# Substitutions in a minibinder against a ChsH2 OB-fold protein

The target is the ChsH2 C-terminal OB-fold domain-containing protein from a Chloroflexota bacterium.

Target sequence: MRRPPGQRRAIWPLRLRRTSGDRTHTEARQLMATESQAPELSYDKPLPPVLELTKPFWDGCREGILQIQFCNICDLPWFPPAEACPRCLQDDWEWRPISGHGTVWSWIRMWQKYFPGWSPDEYPYTVALIKLEEGPYMYSTLVEIEDQDVSCDLAVEVDFRKVNDEITLPVFRPART

Starting binder sequence: GAEEVYRRIMRKAEEKLQDPNLSDEDREFIRQAMEEFEEAYKEFEQTDDEEEKRQIILFVMVLLPILAYRGLGINLGQ

Computed backbone of the complex, before any changes:
């Protein structure tokens, strides 16, 4: 007998209900809009700095393109961004566009505020770990799907949600047949 | 394995609770997080459901950065 997806989310992390988490990388506006009860709030709180290393990732998101680093020696992709290839330790790498396809490895709902400045209307929010088609894993959220329909290994594709003039977030939705 | 990671994190959290400079708010947060982590570990050992195991793993992966943010001092890369 298979248990319904997300049974664990009702008890997790309710025990940490002191809730004011920060939504800087997965800004919840897109998150909340797809769960029928999601807040419509803009993110006017502190955002992560756009670092020199990570700028091409964010530039790609603003253009609707998901990019990750690939080692020019090993042809190994990785995420999150790092200054050197995790296999050969060389700094001979480049950003490459990727398909934006993947699968839900797992997902949970969060009731805990992560950083100060979180809007009160942004709970609960969904955290998904996406296994990208190219191999690396990426934290994101799920949109255009109800919780009861989410399952591990669900096929998904990237979409993008603008937060402000500088930040557009990658999100994932069920892949279209 | 998972038991070694669990015991290391619990030991570091217990050591942090001995810090006399720790605020009451952070002390209570650390205590609550330790209870959640213990419960997650027990459930991980008890379940045969692969989806539940993956959800427990993701929960732990999300919880650890929150602990680092609150000044617990746990180095997740070690």
């Amino acid at each position: 007998m298979r248990r319904p997806p997300g049974q664990r989310r009702a008890i997790w992390p309710l025990r940490l209900r002191r809730t004011s988490g920060d939504r800087t990388h997965t800004e919840a506006r897109q998150l909340m809009a797809t769960e029928s009860q999601a807040p419509e709030l803009s993110y006017d709180k502190p955002l992560p700095p756009v670092l020199e290393l990570t700028k091409p990732f964010w530039d790609g998101c603003r253009e609707g393109i998901l990019q990750i680093q690939f080692c020019n020696i090993c042809d190994l992709p990785w995420f999150p961004p790092a200054e050197a290839c995790p296999r050969c330790l060389q700094d001979d790498w480049e950003w490459r566009p990727i398909s934006g396809h993947g699968t839900v490895w797992s997902w949970i709902r969060m009731w805990q505020k992560y950083f100060p400045g979180w809007s009160p209307d942004e709970y609960p929010y969904t955290v998904a770990l996406i296994k990208l088609e190219e191999g690396p894993y990426m934290y994101s959220t799920l949109v255009e799907i109800e919780d009861q329909d989410v399952s591990c290994d669900l096929a998904v594709e990237v979409d993008f949600r603008k937060v402000n003039d500088e930040i557009t977030l990658p999100v994932f939705r069920p892949a279209r047949t | 394995g998972a038991e070694e990671v669990y015991r290391r994190i619990m030991r570091k959290a217990e050591e942090k609770l001995q810090d006399p400079n720790l605020s009451d708010e952070d002390r209570e947060f650390i205590r609550q997080a330790m209870e959640e982590f213990e419960e997650a570990y027990k459930e991980f050992e008890q379940t045969d459901d692969e989806e539940e195991k993956r959800q427990i793993i993701l929960f732990v992966m999300v919880l650890l950065p929150i602990l680092a943010y609150r000044g617990l001092g746990i180095n997740l890369g070690q």

All structures and binding outcomes described here are computed predictions rather than measurements.

## 1. Gln55 and Tyr69

With arginine in place of Gln55 and phenylalanine in place of Tyr69, both in binder helix 3, the variant ranks about level with the starting design, which remains the template. Arg55 preserves the backbone hydrogen bonds with target Ser106 and Trp107, which may explain the tolerance. Phe69 loses contact with target Phe115 and Pro116 at no evident net cost.

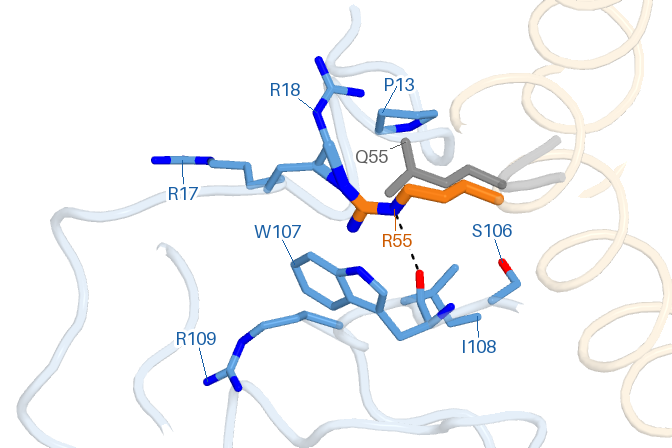
Arginine (new, orange) in place of Gln55 (old, gray), with target Ser106, Trp107 and Ile108 in blue. Each close-up shows one of several predicted models, with close polar atoms joined by dashes; the text follows the consensus of the predictions, so the two can differ.

## 2. Glu35 and Asp49

Lysine in place of Glu35 in helix 2 and asparagine in place of Asp49 in a loop leave predicted affinity essentially unchanged. Neither original residue engages the target steadily, and Asn49 only grazes target Arg2. The template is kept.

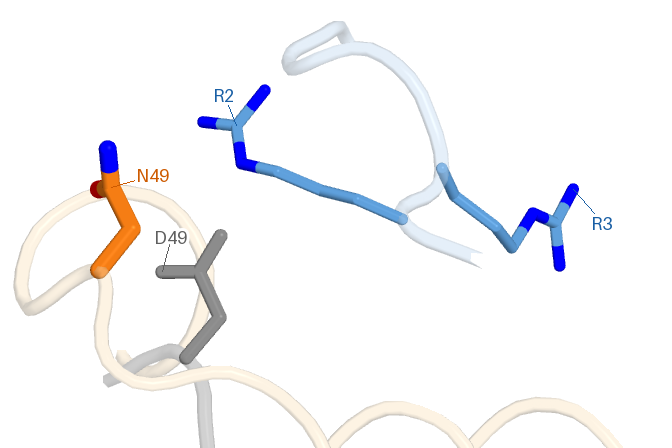
Asparagine in place of Asp49, with target Arg2 and Arg3.

## 3. Glu51 and Tyr69

Aspartate in place of Glu51 and leucine in place of Tyr69, both in helix 3, give a similar rank and are not adopted. The shorter Asp51 still touches target Cys152 but loses the hydrogen bond to its backbone. Leu69 gives up the tyrosine's contacts, again suggesting that they are dispensable.

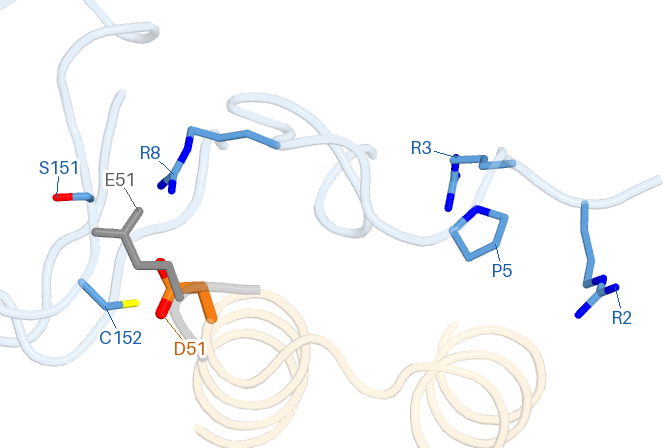
Aspartate in place of Glu51, with target Ser151 and Cys152.

## 4. Arg54 and Leu58

The variant with isoleucine in place of both Arg54 and Leu58, in helix 3, ranks far lower and is discarded. In the template, Arg54 lies against target Trp105 and forms a salt bridge with Asp153, while Leu58 nestles among target Trp107, Ile108, Leu129 and Tyr139. The variant cannot be placed reliably, so lost charge pairing and altered fit are only plausible causes.

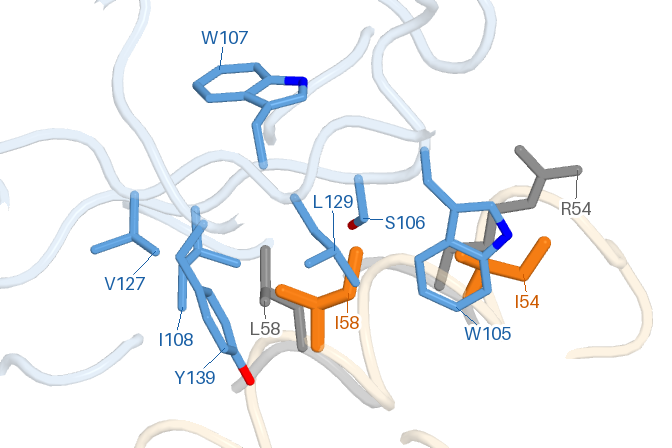
Isoleucine in place of Arg54 and Leu58, overlaid on the template's pose, with target Trp105, Ile108, Leu129 and Tyr139.

## 5. Gln55 and Leu58

With leucine in place of Gln55 and lysine in place of Leu58, predicted affinity is far lower, and the template stands. No dependable binding geometry emerges. Lysine would bring a charge into a largely hydrophobic site, and leucine lacks glutamine's hydrogen-bonding amide; either could contribute.

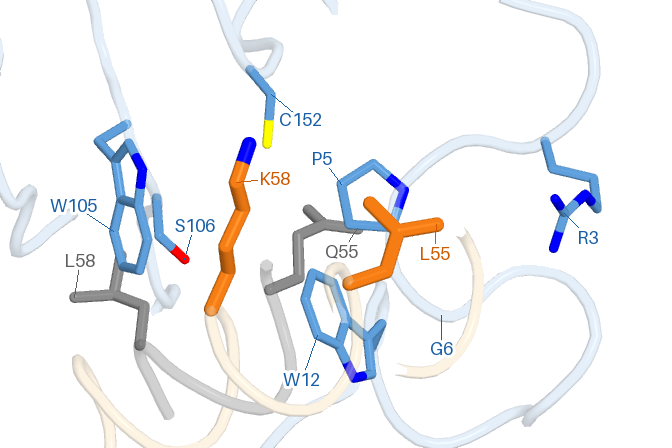
Leucine in place of Gln55 and lysine in place of Leu58, with target Trp12, Trp105 and Ser106.

## 6. Glu35

Aspartate in place of Glu35 makes no appreciable difference to the rank and is not retained. Neither side chain holds a contact with the target. The binder shifts, and its Glu43 stops resting against target Arg8, as in the first three variants.

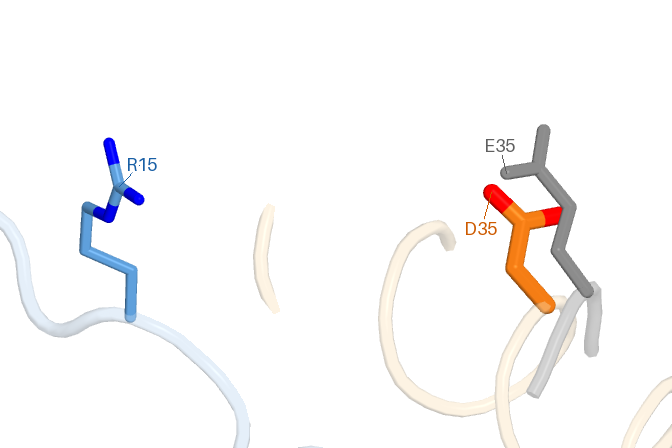
Aspartate in place of Glu35, with target Arg15.

## 7. Arg54 and Phe59

Methionine in place of both Arg54 and Phe59, in helix 3, makes the design far less likely to bind, by the model, and is rejected. The binder docks differently: Met54 meets target Pro46 and Gly117 instead of Trp105 and Asp153, and Met59 trades the aromatic contact with target Trp12 for a faint one with Leu14. Either original residue may help fix the orientation.

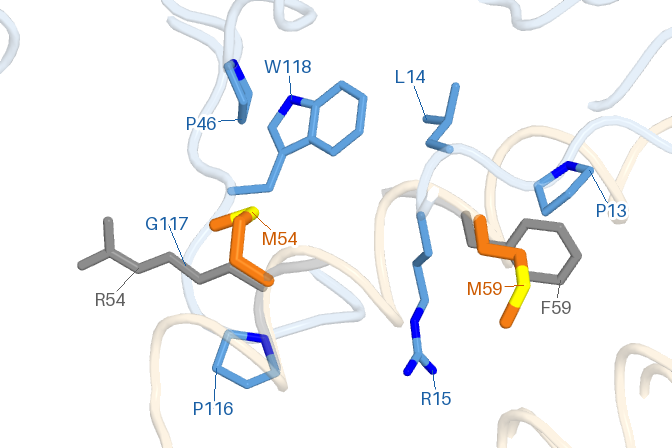
Methionine in place of Arg54 and Phe59, with the template overlaid on the new pose and target Leu14, Pro46 and Gly117.

## 8. Glu51

Valine in place of Glu51 ranks on a par with the template, which is kept. Valine touches target Cys152 without the hydrogen bond, and binder Phe59 gains contact with target Leu16. Neither the charge nor the hydrogen bond at position 51 appears essential.

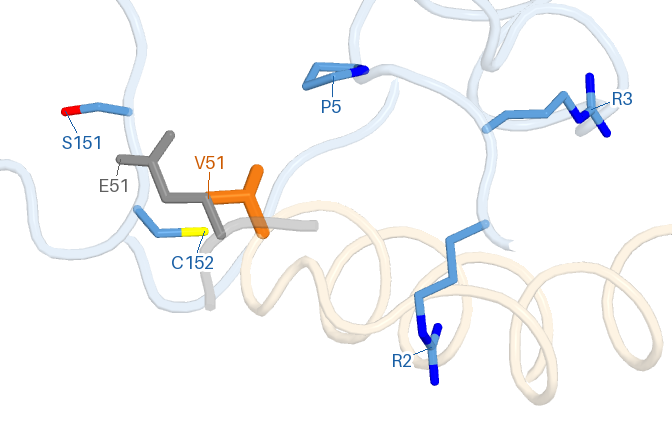
Valine in place of Glu51, with target Ser151 and Cys152.

## 9. Glu36 and Glu43

With aspartate in place of Glu36 and tyrosine in place of Glu43, both in helix 2, the variant ranks higher and becomes the template. Asp36 hydrogen-bonds to target Tyr114, whereas Glu36 has no stable partner. Tyr43 exchanges the salt bridge with target Arg8 for packing against Trp12. Binder Glu39 also reaches target Trp12, and binder Phe59 reaches target Met110 and Tyr114. Better coverage of these aromatic and nonpolar groups may explain the gain, though neither substitution is isolated.

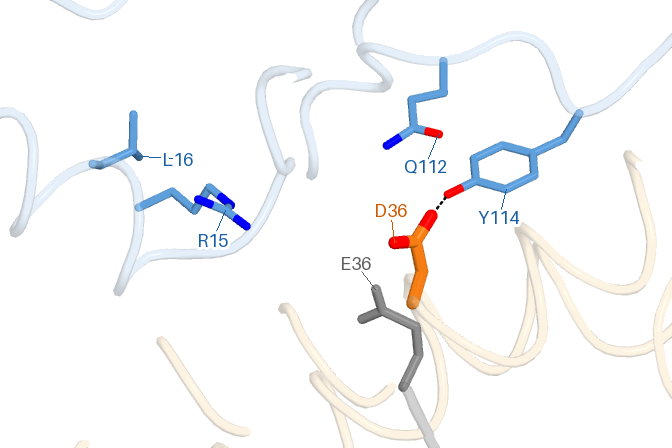
Aspartate in place of Glu36, with target Gln112 and Tyr114.

## 10. Gln55 and Phe59

Serine in place of Gln55 and aspartate in place of Phe59 lower predicted affinity sharply and are dropped. In a different binding orientation, Ser55 keeps only the backbone hydrogen bond to target Ser106. Asp59 sits by target Ala10 and Ile11, abandoning the phenylalanine's partners Trp12, Ile108, Met110 and Tyr114. A carboxylate probably suits that hydrophobic patch poorly.

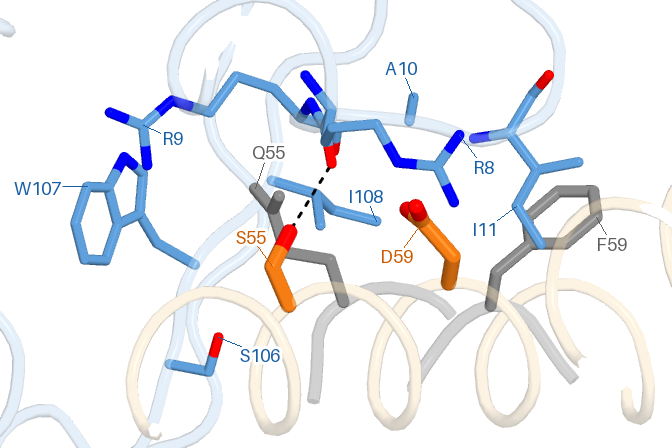
Serine in place of Gln55 and aspartate in place of Phe59, with target Ala10, Ile11 and Ser106.

## 11. Leu58 and Val62

Asparagine in place of Leu58 and leucine in place of Val62, in helix 3, rank far lower, leaving the template unchanged. Asn58 hydrogen-bonds to target Ser106 and Tyr139 but loses Trp107, Ala128 and Leu129. Position 62 moves from target Phe115 to Met110, Val127 and Tyr139. The new hydrogen bonds apparently cannot make up for lost hydrophobic packing.

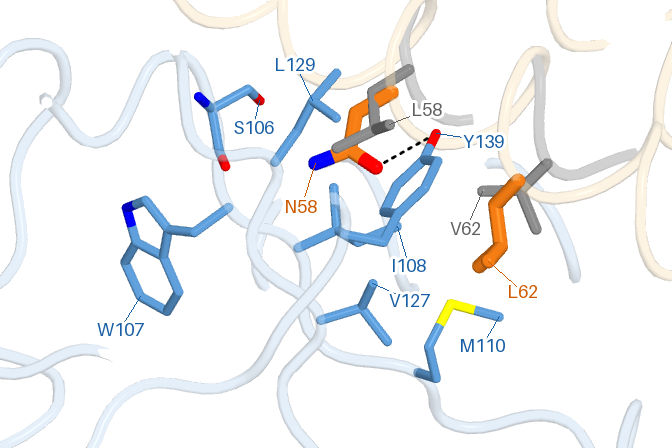
Asparagine in place of Leu58 and leucine in place of Val62, with target Ser106, Val127 and Tyr139.

## 12. Glu35

Aspartate in place of Glu35, now alongside Asp36 and Tyr43, gives higher predicted affinity and joins the template. The binder shifts, but position 35 still has no lasting target contact, so the contacts do not explain the gain. The same substitution is neutral in variant 6, suggesting a dependence on context.

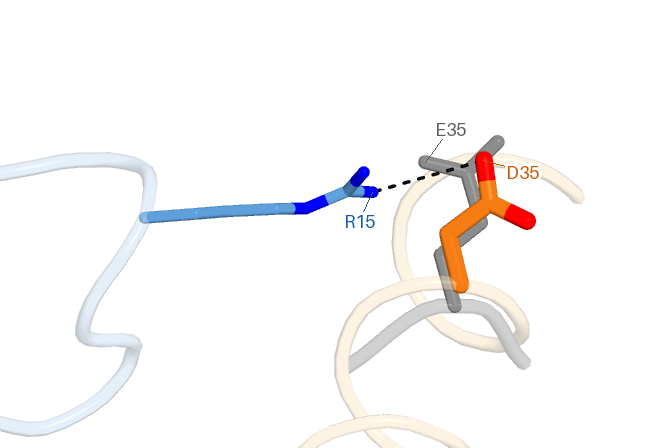
Aspartate in place of Glu35, with target Arg15.

## 13. Pro65 and Gly73

With leucine in place of Pro65 in helix 3 and proline in place of Gly73 in a loop, the variant is more likely to bind, by the model, and becomes the template. Leu65 adds contact with target Tyr139, while Pro73 loses a marginal one with target Tyr43. Binder Ile66 and Arg70 newly engage target Tyr114, although binder Phe29 and Asp36 lose some packing. Replacing a helical proline may both steady the helix and extend its hydrophobic face, but Pro73 could also contribute.

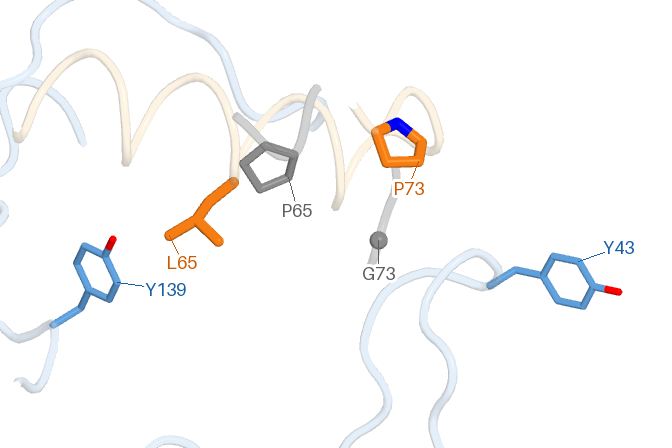
Leucine in place of Pro65 and proline in place of Gly73, with target Tyr43 and Tyr139.

## 14. Tyr43

Arginine in place of binder Tyr43 leaves the rank about the same and is not adopted. In this template the tyrosine only skims target Arg8 and Arg9, so there may be little to lose. Arginine lies against target Trp12 without evident benefit.

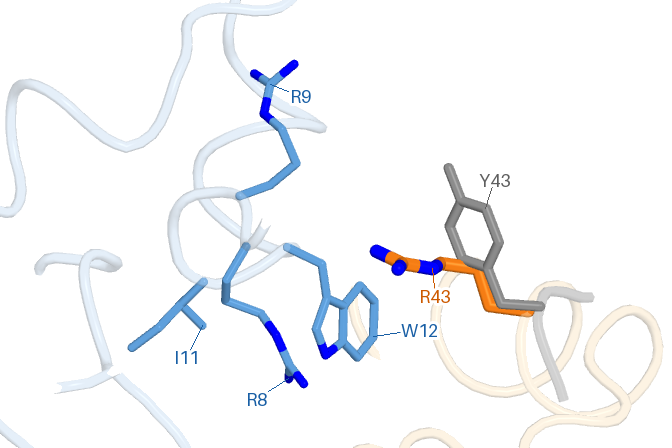
Arginine in place of Tyr43, with target Arg8, Arg9 and Trp12.

## 15. Leu58 and Val62

For isoleucine in place of Leu58 and methionine in place of Val62, predicted affinity is far lower, and the template stays. Ile58 keeps most of leucine's neighbors, and Met62 adds target Met110 and Tyr139, but binder Arg70 loses its hydrogen bond to the target Tyr114 backbone. These contacts hardly explain so large a drop; isoleucine's branching or methionine's length may disturb how the helix sits.

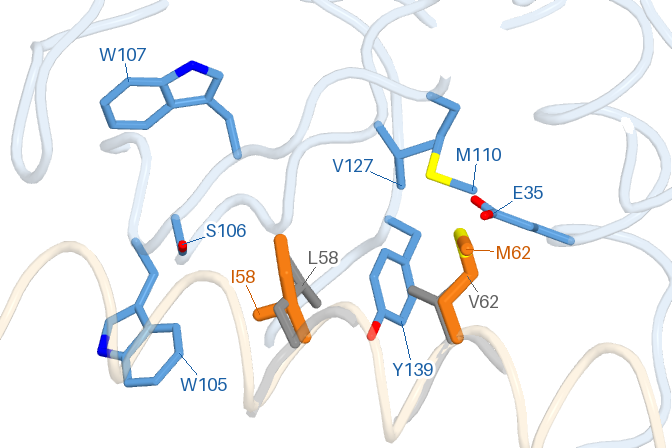
Isoleucine in place of Leu58 and methionine in place of Val62, with the template overlaid on the new pose and target Met110, Val127 and Tyr139.

## 16. Glu39

Aspartate in place of Glu39, in helix 2, yields a comparable rank and is not carried forward. It loses only a glancing contact with target Ile11, consistent with a peripheral role.

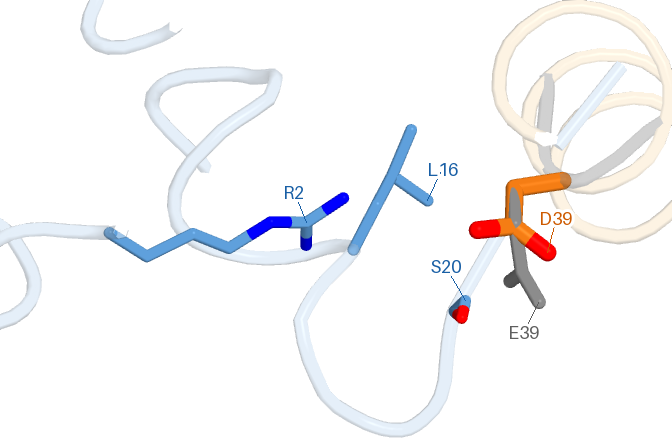
Aspartate in place of Glu39, with the template overlaid on the new pose and target Arg2, Leu16 and Ser20.

## Final design and target preferences

Variant 13 is the best overall and ranks far higher than the starting design. It carries Asp35, Asp36, Tyr43, Leu65 and Pro73.

Final binder sequence: GAEEVYRRIMRKAEEKLQDPNLSDEDREFIRQAMDDFEEAYKYFEQTDDEEEKRQIILFVMVLLLILAYRGLPINLGQ

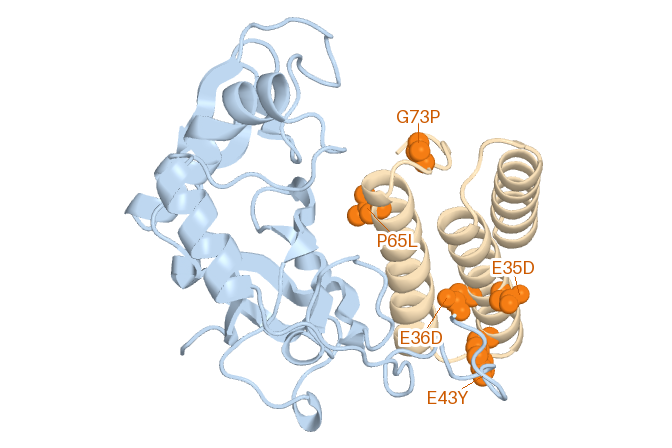
The final complex, with the target pale blue, the binder pale orange and the substituted side chains as orange spheres.

The predictions favor a binder whose helix 3 lays a hydrophobic face across the target's strands: Leu58 against target Ile108, Leu129 and Tyr139, an aromatic Phe59 by target Met110, and a compact Val62 by target Val127. Beside them, a positive Arg54 pairs with target Asp153, and position 55 accepts glutamine or arginine, both of which hydrogen-bond to the target backbone. Higher-ranked designs extend this core toward target Tyr139 through Leu65, and toward target Tyr114 through the polar Asp36 and Arg70 and the nonpolar Ile66. Binder positions 43, 51 and 69 are more tolerant.

The predictions disfavor polar or charged residues in the hydrophobic face, and even conservative swaps there are risky. Every variant altering binder Arg54, Leu58, Phe59 or Val62 ranks far lower, although each carries two substitutions, so the individual costs remain inferred.